The binder covers a patch of a DUF6922 domain-containing protein from Mucilaginibacter where a loop near the N-terminus meets a helical surface. The loop offers exposed backbone, a tryptophan and aspartates, while the helices present a phenylalanine among polar and acidic side chains.

Target sequence: MDKPILSKQAFWDVDMDSIDYEKNALFVMESVINSGSLEDFRSIKRFYGDKKIAKTIINTKELGPKEVNFCCHVFKLKLQDFIYPIKKHSPALSADYYGA

The binder is a nanobody (VHH) that starts as: QVQLVESGGGSVQAGGSLRLSCAASGQTFSIGKMGWFRQAPGKEREGVAALVTDLGITYYADSVKGRFTVSLDNAKNTVYLQMNSLKPEDTALYYCAAAKSRLIQRLRPEDFDYWGQGTQVTVSA

Backbone model:
Amino acid sequence: MDKPILSKQAFWDVDMDSIDYEKNALFVMESVINSGSLEDFRSIKRFYGDKKIAKTIINTKELGPKEVNFCCHVFKLKLQDFIYPIKKHSPALSADYYGA
Amino acid sequence: QVQLVESGGGSVQAGGSLRLSCAASGQTFSIGKMGWFRQAPGKEREGVAALVTDLGITYYADSVKGRFTVSLDNAKNTVYLQMNSLKPEDTALYYCAAAKSRLIQRLRPEDFDYWGQGTQVTVSA
């Protein structure tokens, strides 16, 4: 499997053929966590694995508080594991997914 | 703080081509994305094309797909918009924009932090 199976929900304006899913792994993870479907999230877990996501996502500059809390729960991370400041606001679409 | 200066606007006949340039200066290492917006008289500013600067990932509005190409010259910190097969509907003031965030879910003005003054593109029938 050379790439994850993803909907266009987080990528609907993106030229997805321009994505290198290994070099751009953090971008893909951030996009799915902020704006993807639950199935998109399951797909990146299958493709990258939880260990790689955990090591990679702590380098984000793009997640808000809800998304960081979600990552801490799912990947057994602590808030202090995140290297950069957390954004003050979460995207509206990501809020819908965490509320379900 | 980032300054953006557009150039390359002008008048062309329908079917013609133009290339817009946008040179970025200042703290350019902080730029995560750059793009182009346009505003016709009496209309809302709309996104045209953008790219994530270090990753080469691109975004296009449906109305310009296949006709416009956004690209970046990293050595010059300059983003280009190649506009081919121009239509009268493409007539607008074109703005260069940049942001620290590299995420573009939609081409929305509120997701961009820095703006140029704009360059006029006029396409006659």

Numbering runs sequentially along each chain rather than following an antibody scheme. The binder's CDR2 lies against target residues Asp13 to Asp15, Ile19, Asn24 and Phe27. Its CDR3 also reaches the target's Phe27, along with Trp12, Leu26, Glu30, Ser35 and Glu62.

All structures and outcomes here are computed rather than measured, and real binding may differ. Each trial is compared with the reference, the best design up to that point.

## Trial 1: Position 58

Thr58→Tyr in CDR2 reduces predicted binding. Thr58 forms a backbone hydrogen bond with the main chain of target Asp15. Tyrosine could in principle keep that bond, but the variant has no reliable placement, so crowding by its ring is only a possible explanation.

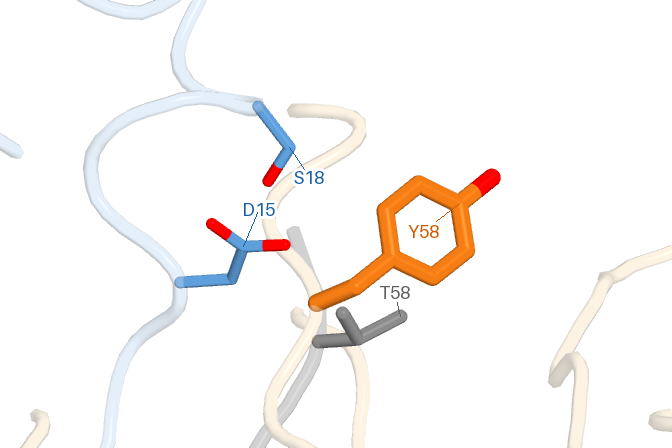
Thr58→Tyr beside target Asp15 and Ser18, with the old side chain in gray, the new one in orange and target residues in blue. Throughout, dashed lines are the polar contacts of just the one model drawn; the text goes by what most predictions agree on, which may be fewer bonds.

## Trial 2: Position 56

With Gly56→Gln, predicted affinity is lower. The glycine only grazes target Ser18, and the variant's binding mode is uncertain. This part of CDR2 may need the backbone freedom that glycine allows.

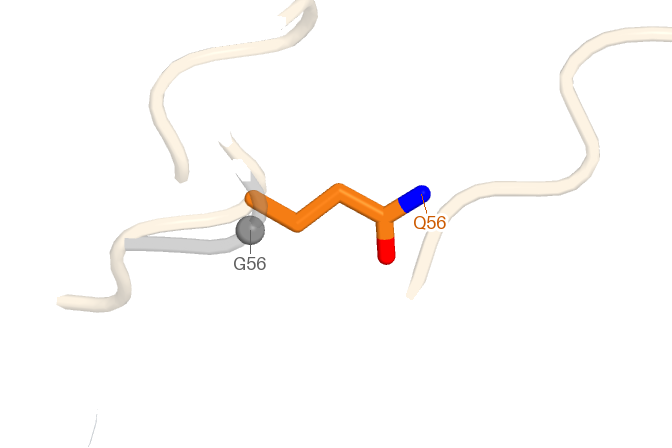
Gly56→Gln, with no target residue near enough to be drawn.

## Trial 3: Position 103

Leu103→Val in CDR3 makes the modelled interaction much weaker. Leucine rests against target Phe27, Glu30 and Glu62. The variant cannot be placed with confidence, but valine is shorter and branches nearer the backbone, so it probably cannot fill the same space.

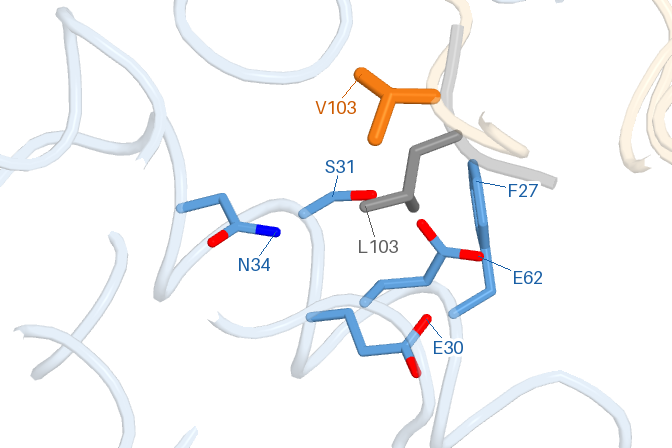
Leu103→Val among target Phe27, Glu30, Ser31, Asn34 and Glu62.

## Trial 4: Position 57

Predicted affinity decreases with Ile57→Phe. Isoleucine nestles among target Ile19, Asn24 and Phe27, and no dependable arrangement emerges for its replacement. Both side chains are hydrophobic, which suggests that the ring's size or shape is the difficulty.

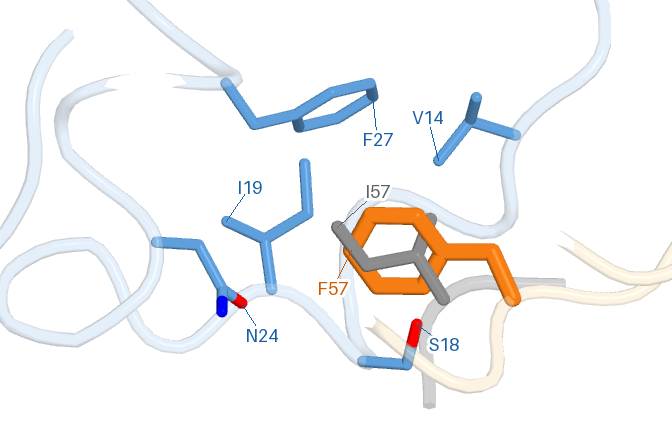
Ile57→Phe near target Ile19, Asn24 and Phe27.

## Trial 5: Positions 102, 104 and 108

Arg102→Tyr + Ile104→Phe + Arg108→Trp greatly improves predicted binding, and all three CDR3 substitutions enter the reference. Arg102 lies against target Leu26 and Phe27 and forms a salt bridge with Glu30. Tyr102 instead hydrogen-bonds to target Glu30, packs against Phe27, Glu30 and Glu62, and keeps the backbone bond to Glu62. Its ring and hydroxyl plausibly suit this mixed aromatic and acidic surface.

Ile104 only brushes target Val14, and neither Phe104 nor either residue at 108 holds a lasting contact. Elsewhere, binder Tyr60 gains packing with target Asp15, and binder Leu103 with target Ser31. The gain cannot be assigned to any single substitution.

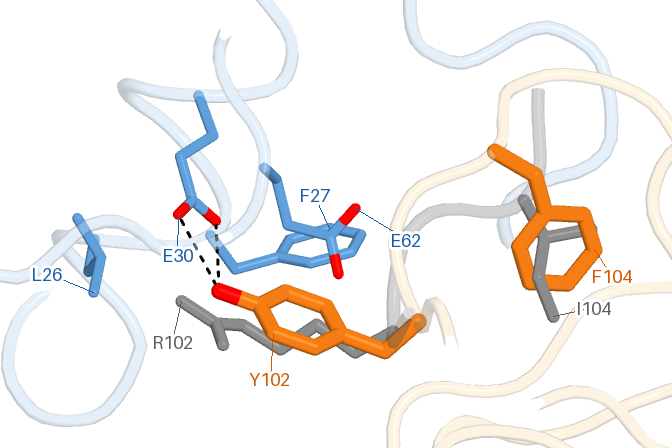
Arg102→Tyr + Ile104→Phe, shown with target Leu26, Phe27, Glu30 and Glu62.

## Trial 6: Position 59

Tyr59→His in CDR2 sharply lowers predicted affinity. Histidine still touches target Asp13 and Val14, so the local contacts do not explain the drop. In CDR3, Tyr102 loses its backbone bond to target Glu62, and Leu103 leaves target Phe27 and Ser31. New contacts of binder Phe104 with target Pro91, and of binder Gln105 with target Phe11 and Val14, apparently do not compensate.

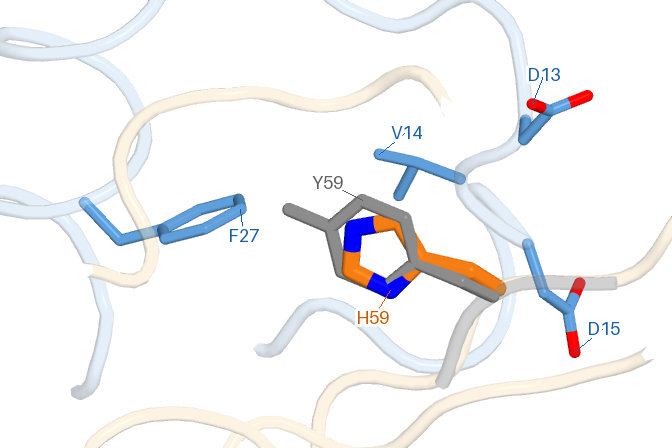
Tyr59→His beside target Asp13, Val14, Asp15 and Phe27.

## Trial 7: Position 105

The modelled interaction gets far weaker with Gln105→Thr. This CDR3 glutamine pairs its backbone with that of target Trp12 and Asp13, touches Ala10 and Ser35, and hydrogen-bonds to Ser35. With threonine the binder shifts, and the residue meets target Pro65 and Lys66 instead. A short, branched side chain may disfavor the conformation needed for pairing.

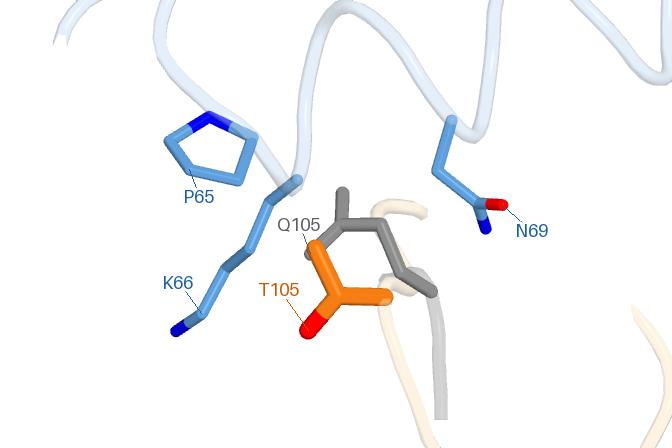
Gln105→Thr near target Pro65, Lys66 and Asn69, with the old binder laid onto the new pose.

## Trial 8: Positions 57, 102 and 105

Ile57→Leu + Tyr102→Ser + Gln105→Phe strongly reduces predicted binding, leaving no well-defined complex. The substitutions alter the branching beside target Ile19, remove the ring against target Phe27 and discard the polar partner of target Ser35. Any of these could contribute.

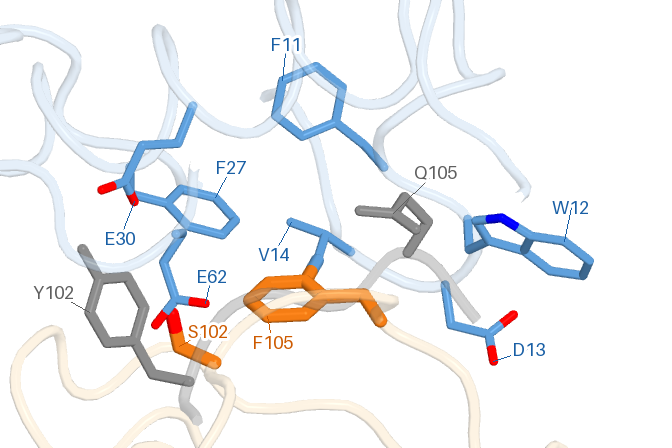
Gln105→Phe + Tyr102→Ser, shown with target Trp12, Asp13, Phe27, Glu30 and Glu62.

## Trial 9: Position 101

Predicted affinity is much lower after Ser101→Phe in CDR3. Serine hydrogen-bonds to target Glu62, which a phenyl ring cannot do. The variant's position is unresolved, but a bulky nonpolar group likely fits poorly beside that carboxylate.

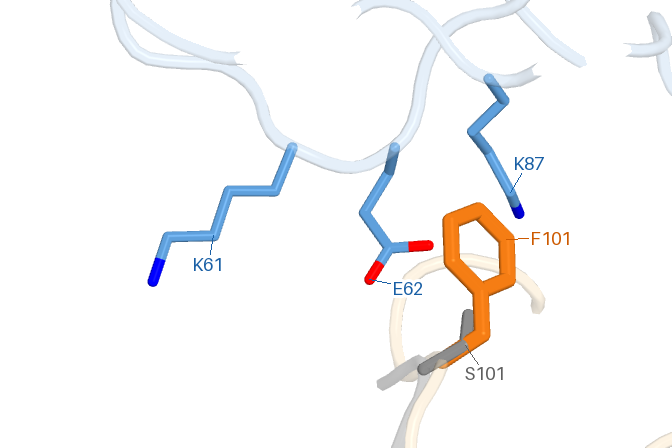
Ser101→Phe near target Lys61, Glu62 and Lys87, with the variant laid onto the earlier pose.

## Trial 10: Position 55

Leu55→Ile in CDR2 increases predicted affinity and is carried into the reference. Both isomers lean on target Phe27. The new contacts arise in CDR3, where Ser101 hydrogen-bonds to target Lys87 and the Leu103 backbone bonds to target Glu62. The altered branching may let the whole binder seat more favorably.

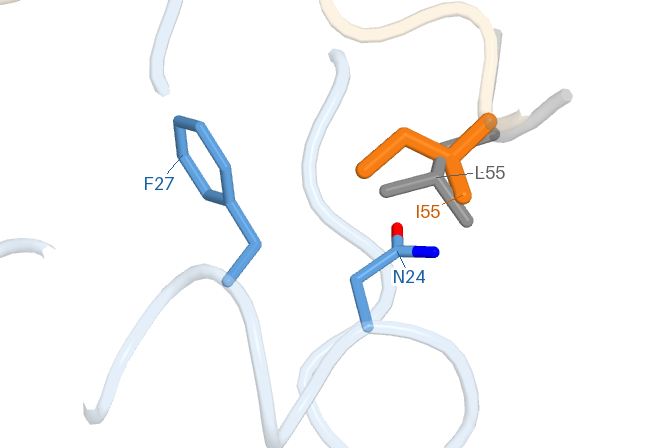
Leu55→Ile beside target Asn24 and Phe27.

## Trial 11: Positions 59, 103 and 111

With Tyr59→Met + Leu103→Gln + Asp111→Lys, predicted binding is greatly reduced. Methionine keeps the contacts with target Asp13 and Val14, and neither residue at 111 steadily engages the target. Leu103 now spans target Phe27, Glu30, Ser31, Asn34 and Glu62 in the reference, whereas polar Gln103 holds none of them. Binder Ser101 also loses target Lys87. The lost leucine packing is a likely contributor, though it is not isolated here.

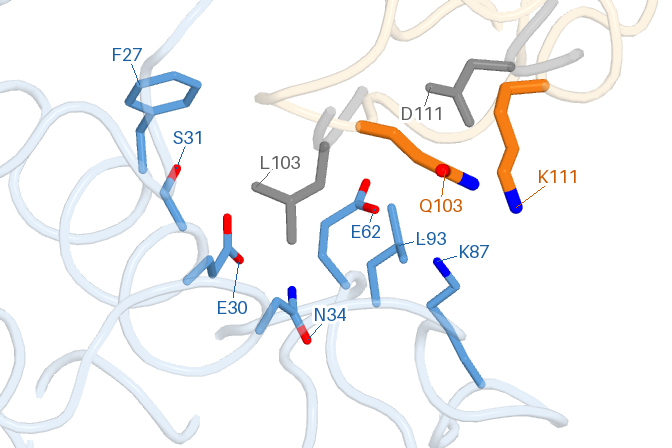
Leu103→Gln + Asp111→Lys, shown with target Phe27, Glu30, Glu62, Lys87 and Leu93.

## Trial 12: Positions 55, 57 and 102

Ile55→Asn + Ile57→Asp + Tyr102→Phe weakens the modelled interaction severely, and no trustworthy placement remains. Polar groups replace both isoleucines against target Phe27, and position 102 loses the hydroxyl suited to bonding with target Glu30. The separate costs are unknown.

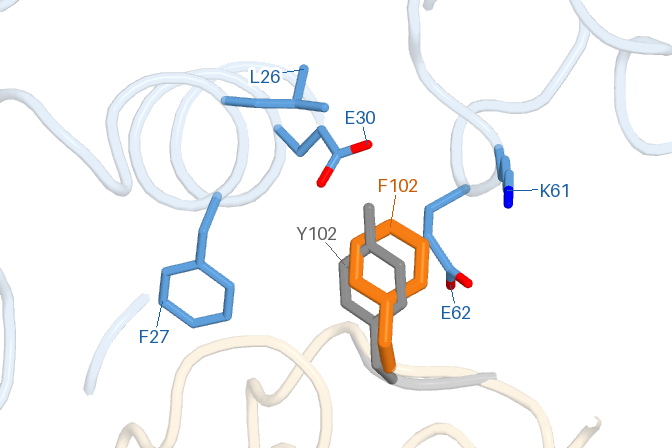
Tyr102→Phe near target Phe27, Glu30 and Glu62, with the variant laid onto the earlier pose.

## Trial 13: Positions 57, 105 and 108

Predicted affinity falls steeply with Ile57→Phe + Gln105→Gly + Trp108→Arg, and the variant's contacts cannot be trusted. Phe57 is already unfavorable alone in trial 4. Glycine may add to the cost by loosening the backbone that pairs with target Trp12 and Asp13. Trp108 has no stable target contact to lose.

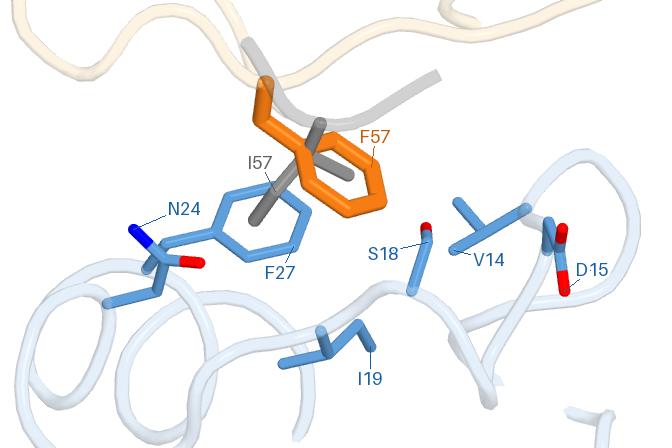
Ile57→Phe among target Val14, Ile19, Asn24 and Phe27.

## Trial 14: Positions 59, 102 and 111

Tyr59→Asn + Tyr102→Arg + Asp111→Tyr gives much lower predicted affinity, with no clear binding mode. The binder gives up one ring against target Asp13 and Val14 and another against Phe27, Glu30 and Glu62, while adding one at a position without steady contact. Lost aromatic packing is a plausible cause.

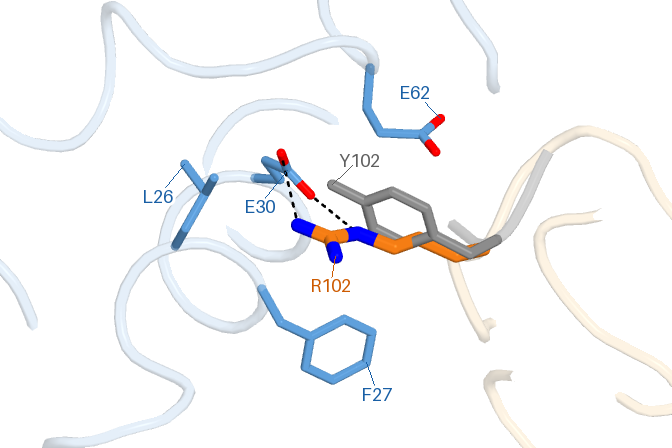
Tyr102→Arg beside target Leu26, Phe27, Glu30 and Glu62.

## Trial 15: Position 105

Gln105→Ile greatly reduces predicted binding. In this reference, glutamine touches target Ala10 and pairs with the backbone of Trp12 and Asp13, while the variant finds no settled position. Isoleucine, like threonine, branches next to the backbone and may disturb that pairing.

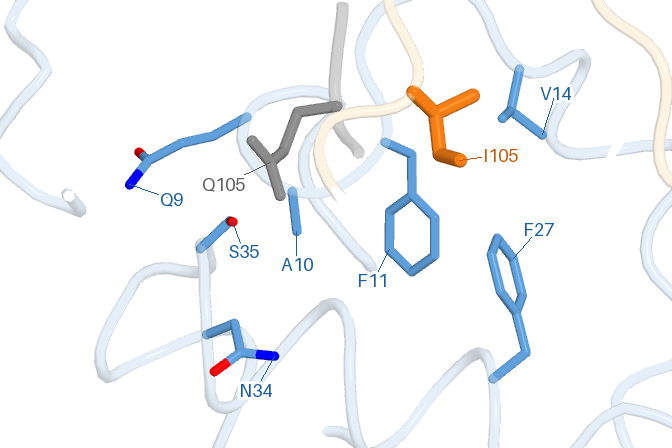
Gln105→Ile near target Ala10, Phe11, Val14 and Ser35.

## Trial 16: Positions 103, 105 and 111

The modelled interaction is far weaker with Leu103→Val + Gln105→Tyr + Asp111→Tyr, and the geometry of the complex is uncertain. Valine repeats the unfavorable shortening beside target Phe27, while Tyr105 may crowd the target loop around Ala10. The part played by Tyr111 cannot be separated out.

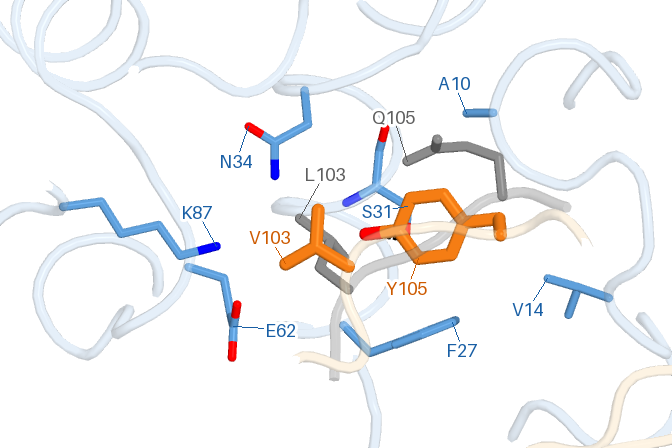
Gln105→Tyr + Leu103→Val, shown with target Ala10, Val14, Phe27, Ser31 and Glu62.

## Trial 17: Position 55

Ile55→Pro causes a large decrease in predicted affinity. Isoleucine rests on target Phe27, but the proline variant cannot be reliably positioned. Proline has less reach and restricts the backbone, so it may both lose that packing and distort CDR2.

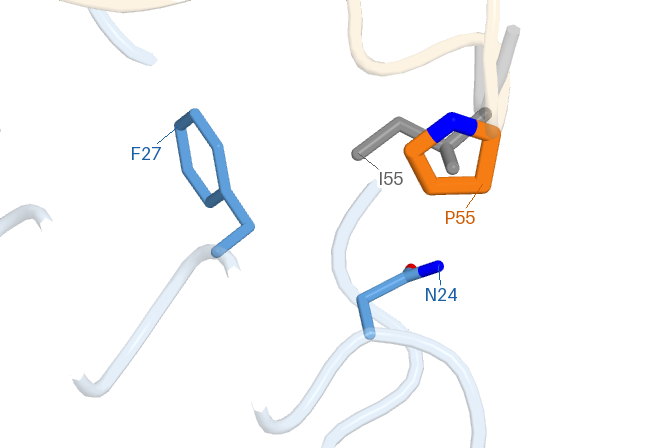
Ile55→Pro near target Asn24 and Phe27, with the variant laid onto the earlier pose.

## Trial 18: Position 111

Predicted binding is much reduced by Asp111→Arg in CDR3. Aspartate has no persistent target contact, and arginine merely skims target Pro91 and Ala92. Yet the binder moves: Ser101 loses its bond to target Lys87, Tyr102 its backbone bond to target Glu62, and Leu103 its contact with target Ser31. Asp111 may therefore help hold CDR3 in shape.

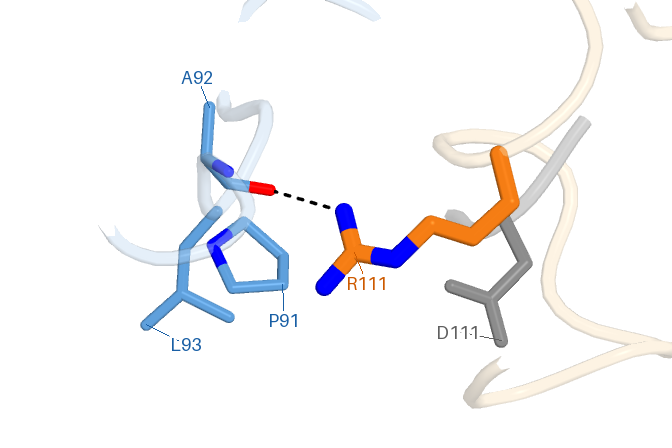
Asp111→Arg beside target Pro91, Ala92 and Leu93.

## Trial 19: Positions 102, 105 and 108

Tyr102→Arg + Gln105→Leu + Trp108→Arg leaves predicted affinity far lower. Arg102 restores the salt bridge to target Glu30, and position 108 still has no regular partner. Leu105 keeps the backbone bond to target Asp13 but trades Ala10 and Trp12 for Val14 and Phe27.

The binder shifts, bringing its Phe104 onto target Trp12. Its Ile57 moves from target Ile19 and Asn24 to Val14, and its Thr58 loses the backbone bond to target Asp15. Together, these CDR3 changes seem to pull CDR2 out of position.

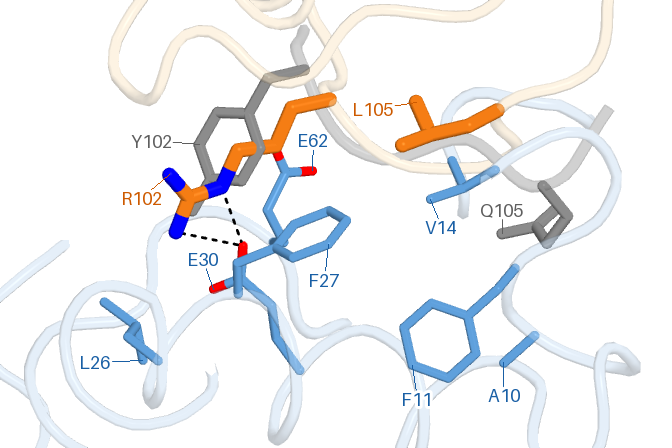
Gln105→Leu + Tyr102→Arg, shown with target Ala10, Val14, Phe27, Glu30 and Glu62.

## The resulting design

The best design is the reference from trial 10, carrying Leu55→Ile + Arg102→Tyr + Ile104→Phe + Arg108→Trp. Its predicted affinity is far higher than that of the starting nanobody, and its interface is modelled with confidence.

Final sequence: QVQLVESGGGSVQAGGSLRLSCAASGQTFSIGKMGWFRQAPGKEREGVAALVTDIGITYYADSVKGRFTVSLDNAKNTVYLQMNSLKPEDTALYYCAAAKSYLFQRLWPEDFDYWGQGTQVTVSA

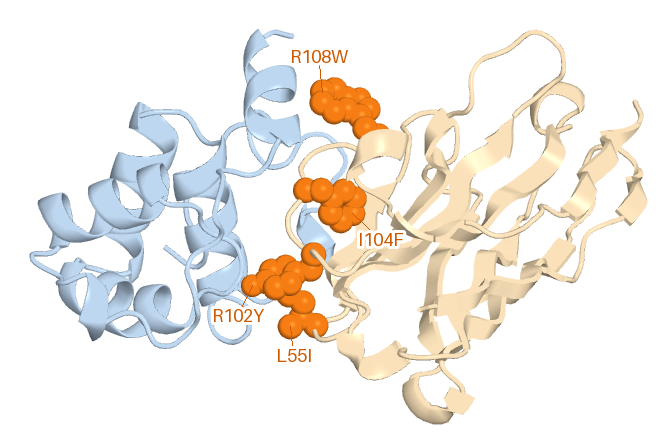
The whole final complex, with the target in pale blue, the binder in pale orange and side chains that differ from the start as orange spheres.

## What this target wants from a binder

The predictions favor closely fitted hydrophobic packing around target Phe27, supplied by binder Ile55, Ile57, Tyr102 and Leu103. Shape matters: isoleucine is preferred to leucine or proline at 55 and to phenylalanine at 57, and leucine is much preferred to valine at 103. At the polar edge they favor hydroxyl groups, with a small Ser101 bonding to target Glu62 and Lys87 and Tyr102 bonding to target Glu30. Tyr102 is supported only together with Phe104 and Trp108, so the three are best kept as a set.

Along the target loop from Trp12 to Asp15, the favored design makes backbone hydrogen bonds through binder Thr58, framework Tyr60, Gln105 and Leu107, with packing from Tyr59 and Arg106. Tyrosine at 59 and glutamine at 105 appear especially important, since every variant replacing either has much lower predicted affinity.

The predictions argue against added bulk at binder positions 56, 57, 58 and 101, proline at 55, and a shorter or polar side chain at 103. They also disfavor reversing the charge of Asp111, even though it has no steady contact with the target.